# Reading an Interface Through Its Substitutions: A Minibinder Against an AraC Family Regulator

The target is an AraC family transcriptional regulator from an unclassified Vibrio.

Target sequence: METQLFKPSALAYKRVTGPYGENYELPCEQLYQWSEEKGVADSQWIFVYRDDPQVTSPQDCRTDICLLVPDDTEITGIVSKAHFDGGRYAFIRKVINDKSEYPLMWQQLLREAGKQFEWDDDRTCVCFELYHSYDMETHIADVSFCIAVK

Starting binder sequence: MNKKEELRKLFKRLMEQAYERLDKKFTEEDADEAFKAILKKSKNAEEFYDRFLLALIKQFGSDRSSFALGRLAFKAQKELEKFFDENEDFFR

This is the structural model for those sequences.
């Protein structure tokens, strides 16, 4: 299983509280428009899943929809600021043609990473999807599914 | 005592847990039908698990919680692997 070392970065984000996978459209649109206003529209997108759905009720689960922005970016207004510490991640990258592939990739990532690595739960971004590309019309996406490892 | 009945109970519990965490209504009839179909088609533990995941995706995968469904499936897979590790000849 491949690993990647990520560089530290500032995060600009919108938080969605509620069942994972729901109500992402408006926060994504708001973050995109903000990014154009700030001149950082070419930044990397990550979706960070903050809570373990095994123990956290669906209505309490938090998704942070993030841009990895330059450190000198002014983060103000309706967008919140955080820091991505970077570090070592195990990952699987795939071009996703159908939404049903997302849970398969997450299950595969967790299974394979659990066999090979000690997970690093001390990171602020433990589990995330990184979008290398996303087609708004077809919803075809090039995605890295990532988990922090020691 | 009956290993098939033990697996059936584990399967139904795992399905019930997933349905609850996805905020979906669970029915015993649907679970029993899924168990019978999956067991009949599976030649080994890995095929059994993969079909369990596929059954959940068929019900919920496109509509909700891709990360949540994958995470819950991973938990279920660990419990099923434990059962089959303790019952290595179940499919033989």
């Amino acid at each position: 299983m491949e690993t990647q070392l990520f560089k530290p970065s500032a995060l600009a984000y919108k938080r969605v509280t509620g069942p994972y996978g729901e109500n992402y459209e408006l926060p994504c649109e708001q973050l995109y428009q903000w990014s154009e206003e700030k001149g950082v529209a070419d930044s990397q997108w990550i979706f960070v899943y903050r809570d373990d759905p095994q123990v956290t009720s669906p209505q309490d689960c938090r998704t942070d929809i993030c841009l990895l922005v330059p450190d000198d970016t002014e983060i103000t207004g309706i967008v919140s600021k955080a820091h991505f510490d970077g570090g070592r991640y195990a990952f699987i990258r795939k071009v996703i043609n159908d939404k049903s592939e997302y849970p398969l990739m997450w299950q595969q990532l967790l299974r394979e990473a659990g066999k090979q690595f000690e997970w690093d739960d001390d990171r602020t971004c433990v589990c995330f999807e990184l979008y290398h590309s996303y087609d708004m019309e077809t919803h075809i996406a090039d995605v890295s599914f990532c988990i922090a490892v020691k | 005592m009956n290993k098939k009945e033990e697996l059936r109970k584990l399967f139904k519990r795992l399905m019930e847990q997933a349905y609850e965490r996805l905020d979906k209504k669970f029915t015993e009839e649907d679970a029993d039908e899924a168990f019978k179909a999956i067991l009949k088609k599976s030649k080994n533990a890995e095929e059994f698990y993969d079909r369990f995941l596929l059954a959940l995706i068929k019900q919920f995968g496109s509509d909700r919680s891709s990360f949540a469904l994958g995470r819950l499936a991973f938990k279920a897979q660990k419990e099923l692997e434990k059962f089959f590790d303790e019952n290595e000849d179940f499919f033989r």

Every structure and every effect on binding described here is computed from models; none has been measured at the bench.

## D23E and S66G

D23 sits in a loop of the binder and only grazes the target's P58. S66, on helix 4, packs against the target's Y102. Introduce D23E and S66G together and what you get is a predicted improvement in binding, so both enter the working design. E23 now rests properly on P58, while G66 makes only light contact with Y102, P103 and W106. Elsewhere, the binder's R21 gains a hydrogen bond to the backbone of P53, and L53 reaches P103. The longer E23 side chain may help, but the pair was never separated.

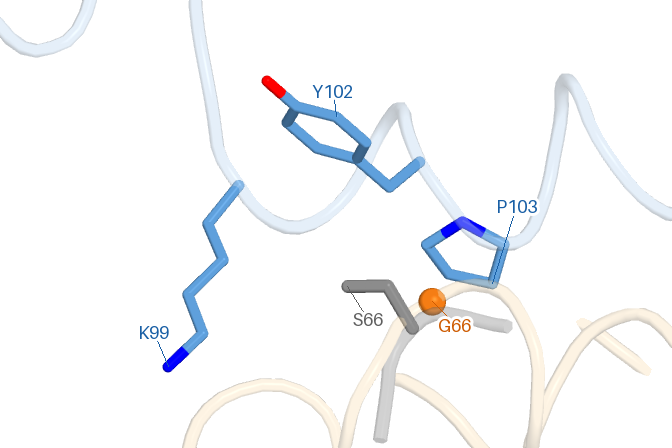
S66G, with the old side chain in gray, the new residue in orange and the target's K99, Y102 and P103 in blue. Dashes in these pictures mark polar contacts in a single prediction; the text follows the consensus of the predictions, so the two can differ.

## E46M, D63S, R64A and Q77Y

E46, on helix 3, has no steady contact with the target. In the loop before helix 4, D63 lightly touches the target's E22 and R64 forms a salt bridge with it. Q77, on helix 4, hydrogen-bonds Q107 and packs on R111. If all four substitutions are engineered into this binder, the model expects the target to find it an unchanged partner. The working design stays as it was. A64 loses the salt bridge, Y77 keeps R111 but not the hydrogen bond, and L53 lets go of P103. Perhaps the E22 salt bridge, exposed to water, is worth little; a hidden trade among the four is also possible.

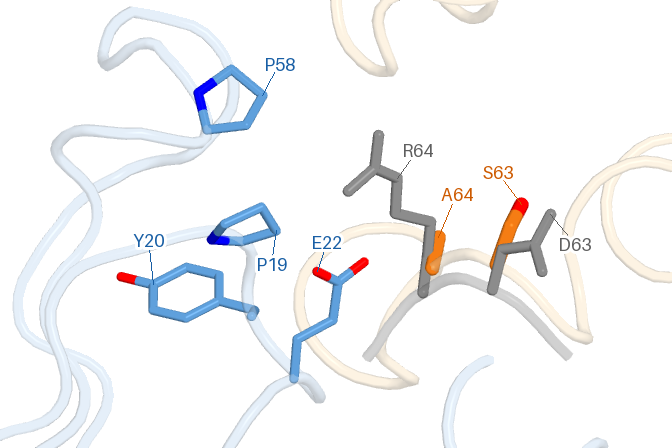
R64A and D63S, beside the target's P19, Y20, E22 and P58.

## L54I and L69I

These two swap one branched hydrophobic side chain for another. L54, on helix 3, brushes the target's L104; L69, on helix 4, packs on P103. It is the L54I, L69I variant whose binding is assessed here, and that binding is predicted to be on par with that of the working design, which is kept. I69 still covers P103, although I54 loses its light touch and L53 again loses P103. Similar size and greasiness probably explain the tolerance.

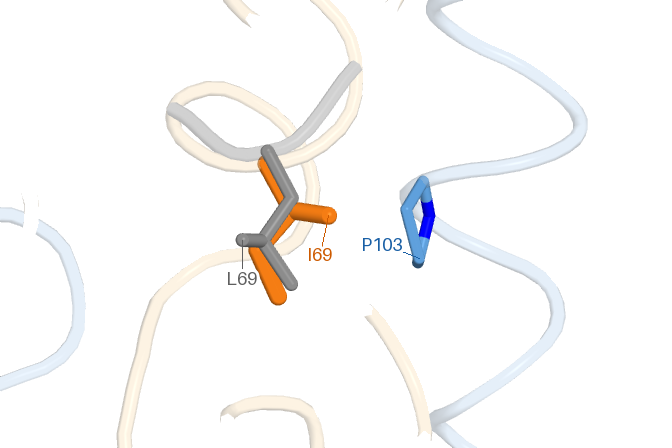
L69I, facing the target's P103.

## R21F, L22H, L53N and A68K

R21, on helix 1, hydrogen-bonds the backbone of the target's P53 and Q54 and packs on Q54 and V55. Its neighbor L22 skims P58. L53, on helix 3, packs on P103, L104 and Q107, and A68, on helix 4, is a small residue against Y20 and P53. Our model estimates that this combination greatly diminishes binding, and the working design is unchanged. The binder no longer settles into a reliable placement, so there are no new contacts to read. Polar N53 and bulky, charged K68 both look ill suited to greasy, close-packed spots, but the blame cannot be divided.

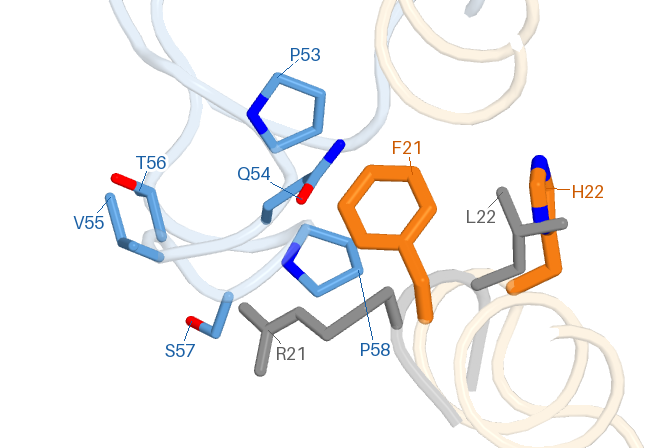
R21F and L22H, near the target's P53, Q54, V55, T56, S57 and P58.

## R21E and L22V

The same two helix 1 positions return, with R21 still bonded to the backbone of the target's P53 and Q54 and L22 still skimming P58. Introduce R21E and L22V and what you get is no predicted shift in binding; the working design stands. E21 hydrogen-bonds Q54, while V22 has no steady contact. The binder's R64 gains a backbone-to-backbone hydrogen bond with G21, but L53, A68 and L72 each lose a contact. A polar side chain of either charge seems acceptable at 21, perhaps because both can hydrogen-bond here.

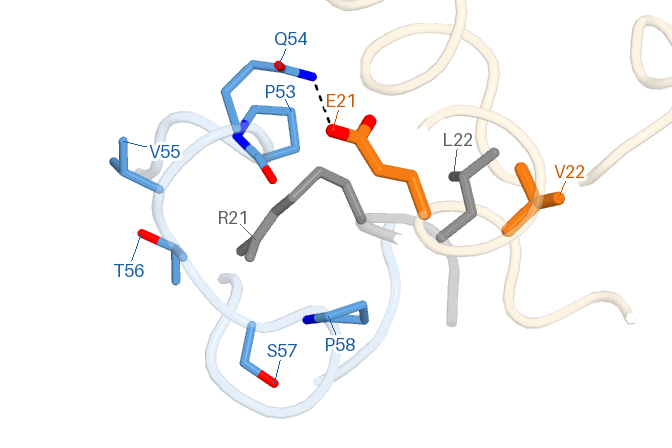
R21E and L22V, near the target's P53, Q54, V55, T56, S57 and P58.

## L22M, L53V, S62T and F74M

L22 grazes the target's P58, and L53 packs on P103, L104 and Q107. S62, in a loop, uses its backbone to hydrogen-bond K99. F74, on helix 4, packs on L110, R111 and W119. If these four substitutions are made, the target is predicted to find the binder a looser partner, so none is carried forward. V53 keeps only Q107, T62 barely meets K99, and M74 loses R111. The shorter V53 probably covers less of the greasy surface, though the other changes may contribute.

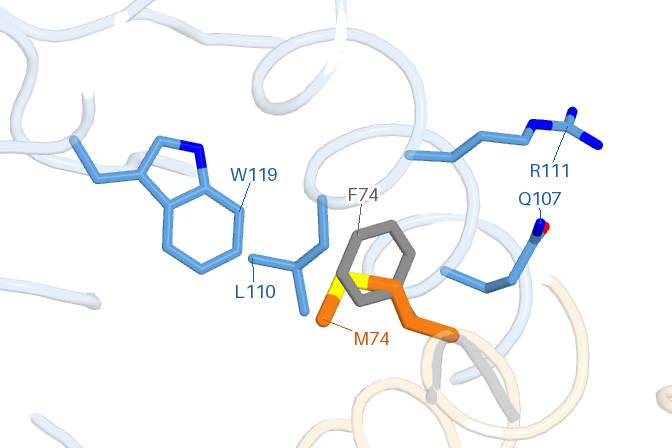
F74M, among the target's Q107, L110, R111 and W119.

## F74Y and Q77V

Both positions lie on helix 4. F74 packs on the target's L110, R111 and W119; Q77 hydrogen-bonds Q107 and packs on R111. It is the F74Y, Q77V variant whose binding is assessed here, and that binding is predicted to be much stronger than that of the working design, which now takes on both. Y74 keeps all three of its partners, while V77 only brushes Q107 and R111. Around them, the binder's E46 and E81 form salt bridges with R111, and Y49 packs on it. Two acids answering one arginine is a plausible source of the gain, but which substitution brings it about is unresolved.

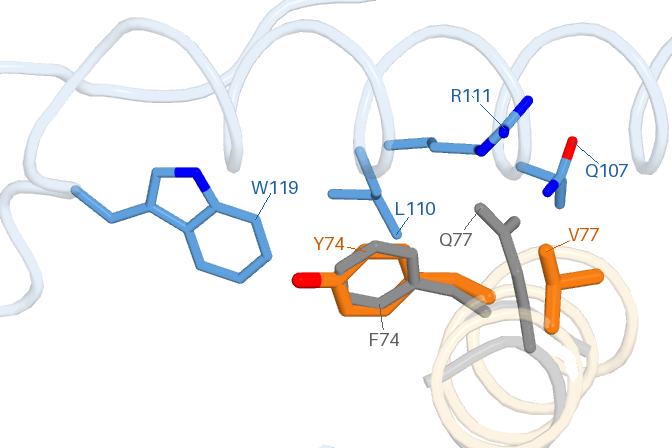
F74Y and Q77V, around the target's Q107, L110, R111 and W119.

## L54S, R71G and Y74K

L54 lightly touches the target's L104. R71, on helix 4, forms a salt bridge with D52 and packs on P53 and L110. Y74 packs on L110, R111 and W119. Our model estimates that the three substitutions together sharply diminish binding, and the working design is kept. No dependable placement of the binder remains. G71 has no side chain to pair with D52, and K74 would bring positive charge toward R111; either could hurt.

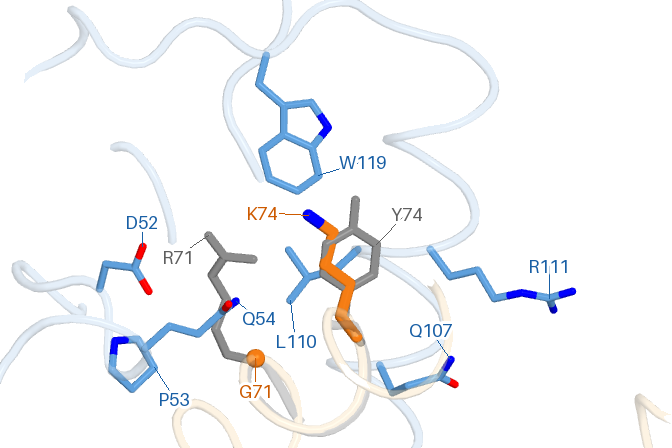
Y74K and R71G, with the target's D52, P53, Q54, Q107, L110, R111 and W119.

## D63Y, F67V and L72V

D63, in the loop, lightly touches the target's K99. F67, on helix 4, packs on Y20, Y49, W106 and C127, and L72, further along, packs on P53 and Q54. Introduce D63Y, F67V and L72V and what you get is a steep predicted decline in binding. The working design does not change. The model again finds no trustworthy placement. Valine is much smaller than phenylalanine, so V67 would probably leave a largely aromatic pocket underfilled, though the other two changes cannot be cleared.

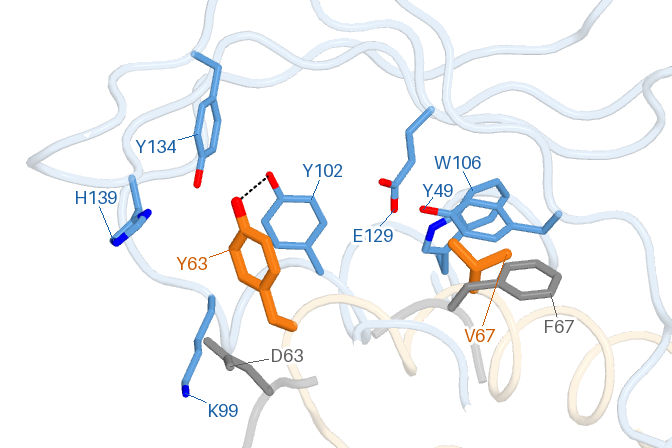
F67V and D63Y, with the target's Y49, K99, Y102, W106, E129, Y134 and H139.

## K9E, I38V, R51L and K75L

K9, I38 and R51, on helices 1, 2 and 3, have no steady contact with the target. K75, on helix 4, packs on Q54. If the four are engineered in together, the target is predicted to find the binder a tighter partner, and all four join the working design. L75 still packs on Q54, and the other three remain without steady contacts. The listed contacts therefore do not explain the gain.

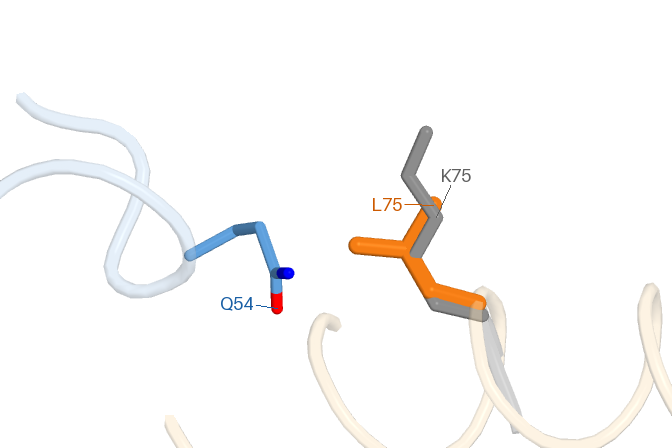
K75L, next to the target's Q54.

## S65M and Y74I

S65, in the loop, shares a backbone-to-backbone hydrogen bond with the target's Y20 and packs on it. Y74 packs on L110, R111 and W119. It is the S65M, Y74I variant whose binding is assessed here, and that binding is predicted to be far weaker than that of the working design, which is retained. M65 only grazes Y20 and G21, and I74 holds on to L110 alone. Isoleucine has neither the aromatic ring nor the polar group of tyrosine, which may be why R111 is lost.

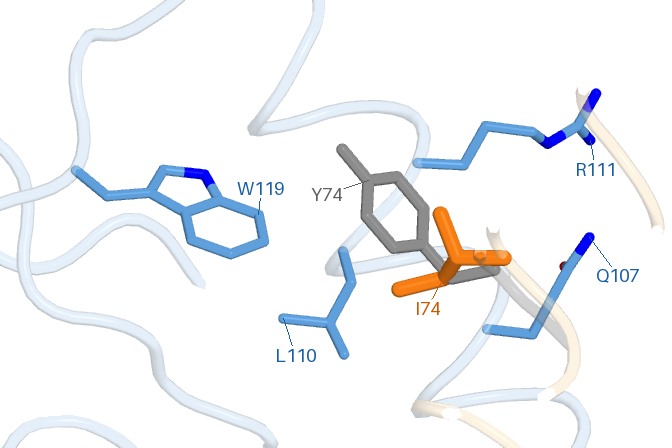
Y74I, among the target's Q107, L110, R111 and W119.

## S62I and R71E

S62 lightly touches the target's K99; R71 forms a salt bridge with D52 and packs on P53 and L110. Our model estimates that this pair diminishes binding, so the working design stays put. I62 packs more fully, on K99 and S100, and E71 still packs on P53 and L110. But E71 now sets negative charge near D52, and like charges repel, the likeliest reason for the loss.

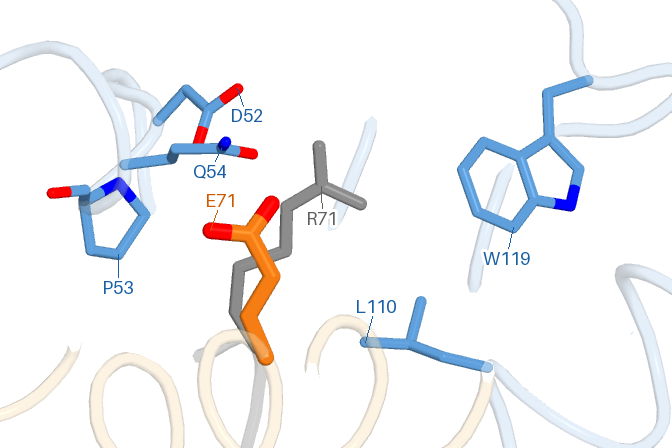
R71E, with the target's D52, P53, Q54, L110 and W119.

## Y19F, I57V and S65G

Y19, on helix 1, has no steady target contact. I57, on helix 3, packs on the target's P103 and L104, while S65 pairs backbone to backbone with Y20. Introduce these three and what you get is a predicted improvement in binding; all are carried forward. V57 trades L104 for S100, and G65 barely touches Y20, its hydrogen bond gone. The contacts do not account for the gain, though they suggest that the bond at 65 is not essential.

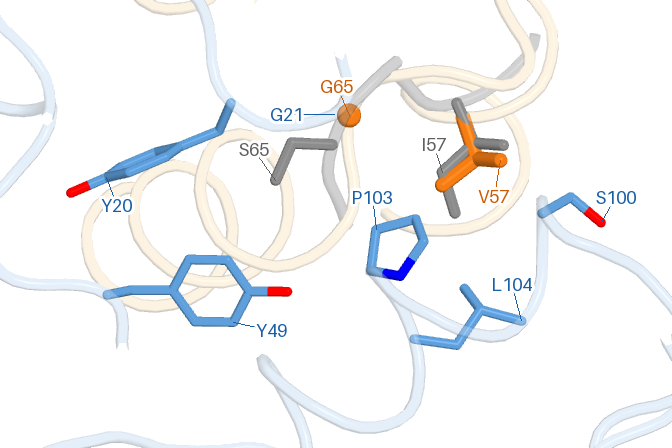
I57V and S65G, near the target's Y20, G21, Y49, S100, P103 and L104.

## R64S and G65L

R64 forms a salt bridge with the target's E22, and its loop neighbor G65 grazes Y20. If R64S and G65L are engineered in, the target is predicted to find the binder an unchanged partner. The working design remains. S64 gives up the salt bridge but hydrogen-bonds the backbone of G21, and L65 still only grazes Y20. The new bond may offset the lost one.

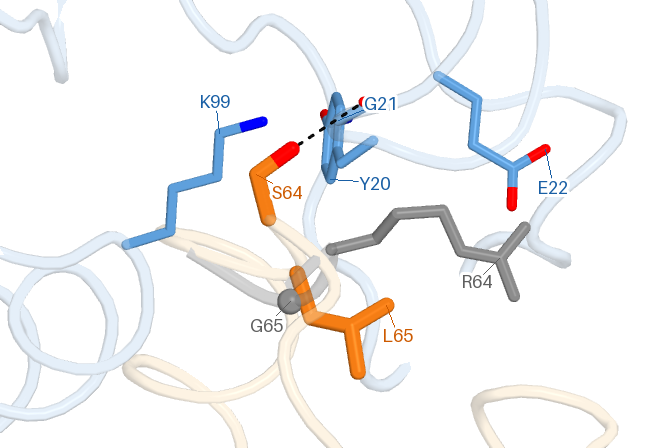
R64S and G65L, near the target's Y20, G21, E22 and K99.

## E46D and E81Q

E46, on helix 3, and E81, on helix 4, both form salt bridges with the target's R111. It is the E46D, E81Q variant whose binding is assessed here, and that binding is predicted to be weaker than that of the working design, which is kept. D46 preserves its salt bridge; Q81, being uncharged, has no steady contact, and A73 loses Q107. Losing one of two negative partners for R111 is the likely cost.

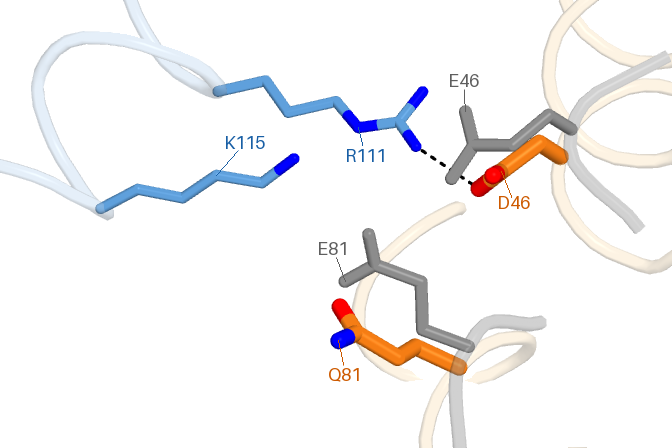
E46D and E81Q, facing the target's R111 and K115.

## F67Y and Y74E

F67 packs on the target's Y20, Y49, P53, W106 and C127; Y74 packs on Q107, L110, R111 and W119. Our model estimates that this pair does not change binding, so neither is adopted. Y67 keeps every one of its partners, and E74 loses only W119. A ring at 67 still fills the pocket, and an acid at 74 plausibly suits R111.

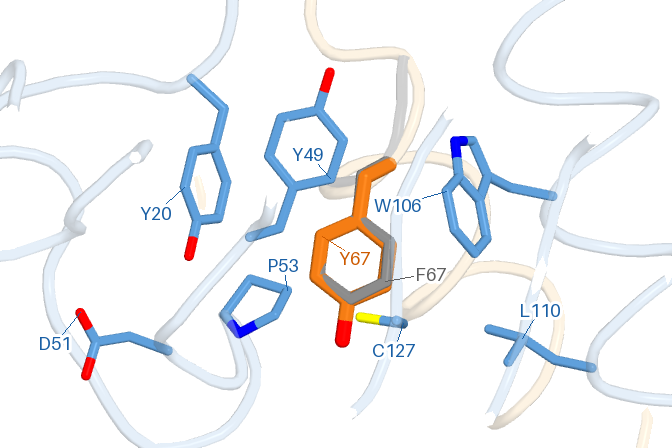
F67Y, with the target's Y20, Y49, D51, P53, W106, L110 and C127.

## The Final Design

The best design carries D23E, S66G, F74Y, Q77V, K9E, I38V, R51L, K75L, Y19F, I57V and S65G. It is predicted to bind far more tightly than the start.

Final binder sequence: MNKKEELRELFKRLMEQAFERLEKKFTEEDADEAFKAVLKKSKNAEEFYDLFLLALVKQFGSDRGGFALGRLAYLAVKELEKFFDENEDFFR

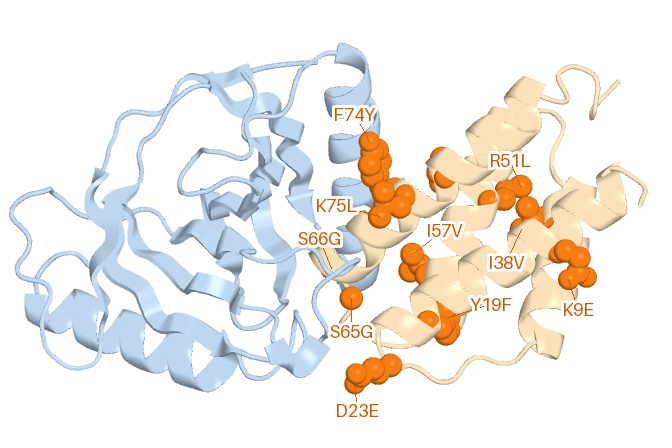
The whole final complex, target pale blue and binder pale orange, with side chains that differ from the start as orange spheres.

## What This Target Wants From a Binder

The predictions favor a greasy helical face with charges placed at its edges. At 67, they favor an aromatic ring for the pocket around the target's Y20, Y49 and W106: phenylalanine and tyrosine both serve, while valine appears only in a variant that fails badly. Leucine at 53 and a branched hydrophobic residue at 69 suit the surface around P103, and small A68 fits against Y20 and P53.

Charge matters most around two target residues. D52 favors arginine at 71; avoid glutamate there, and probably glycine. R111 favors acids at 46 and 81, with tyrosine or glutamate at 74. Lysine, methionine and isoleucine at 74 all occur in weaker variants, though never alone.

Other positions look forgiving. Position 21 accepts arginine or glutamate, and the salt bridge from R64 to E22 seems dispensable. Because most substitutions came in groups, treat these lessons as leads to test one at a time.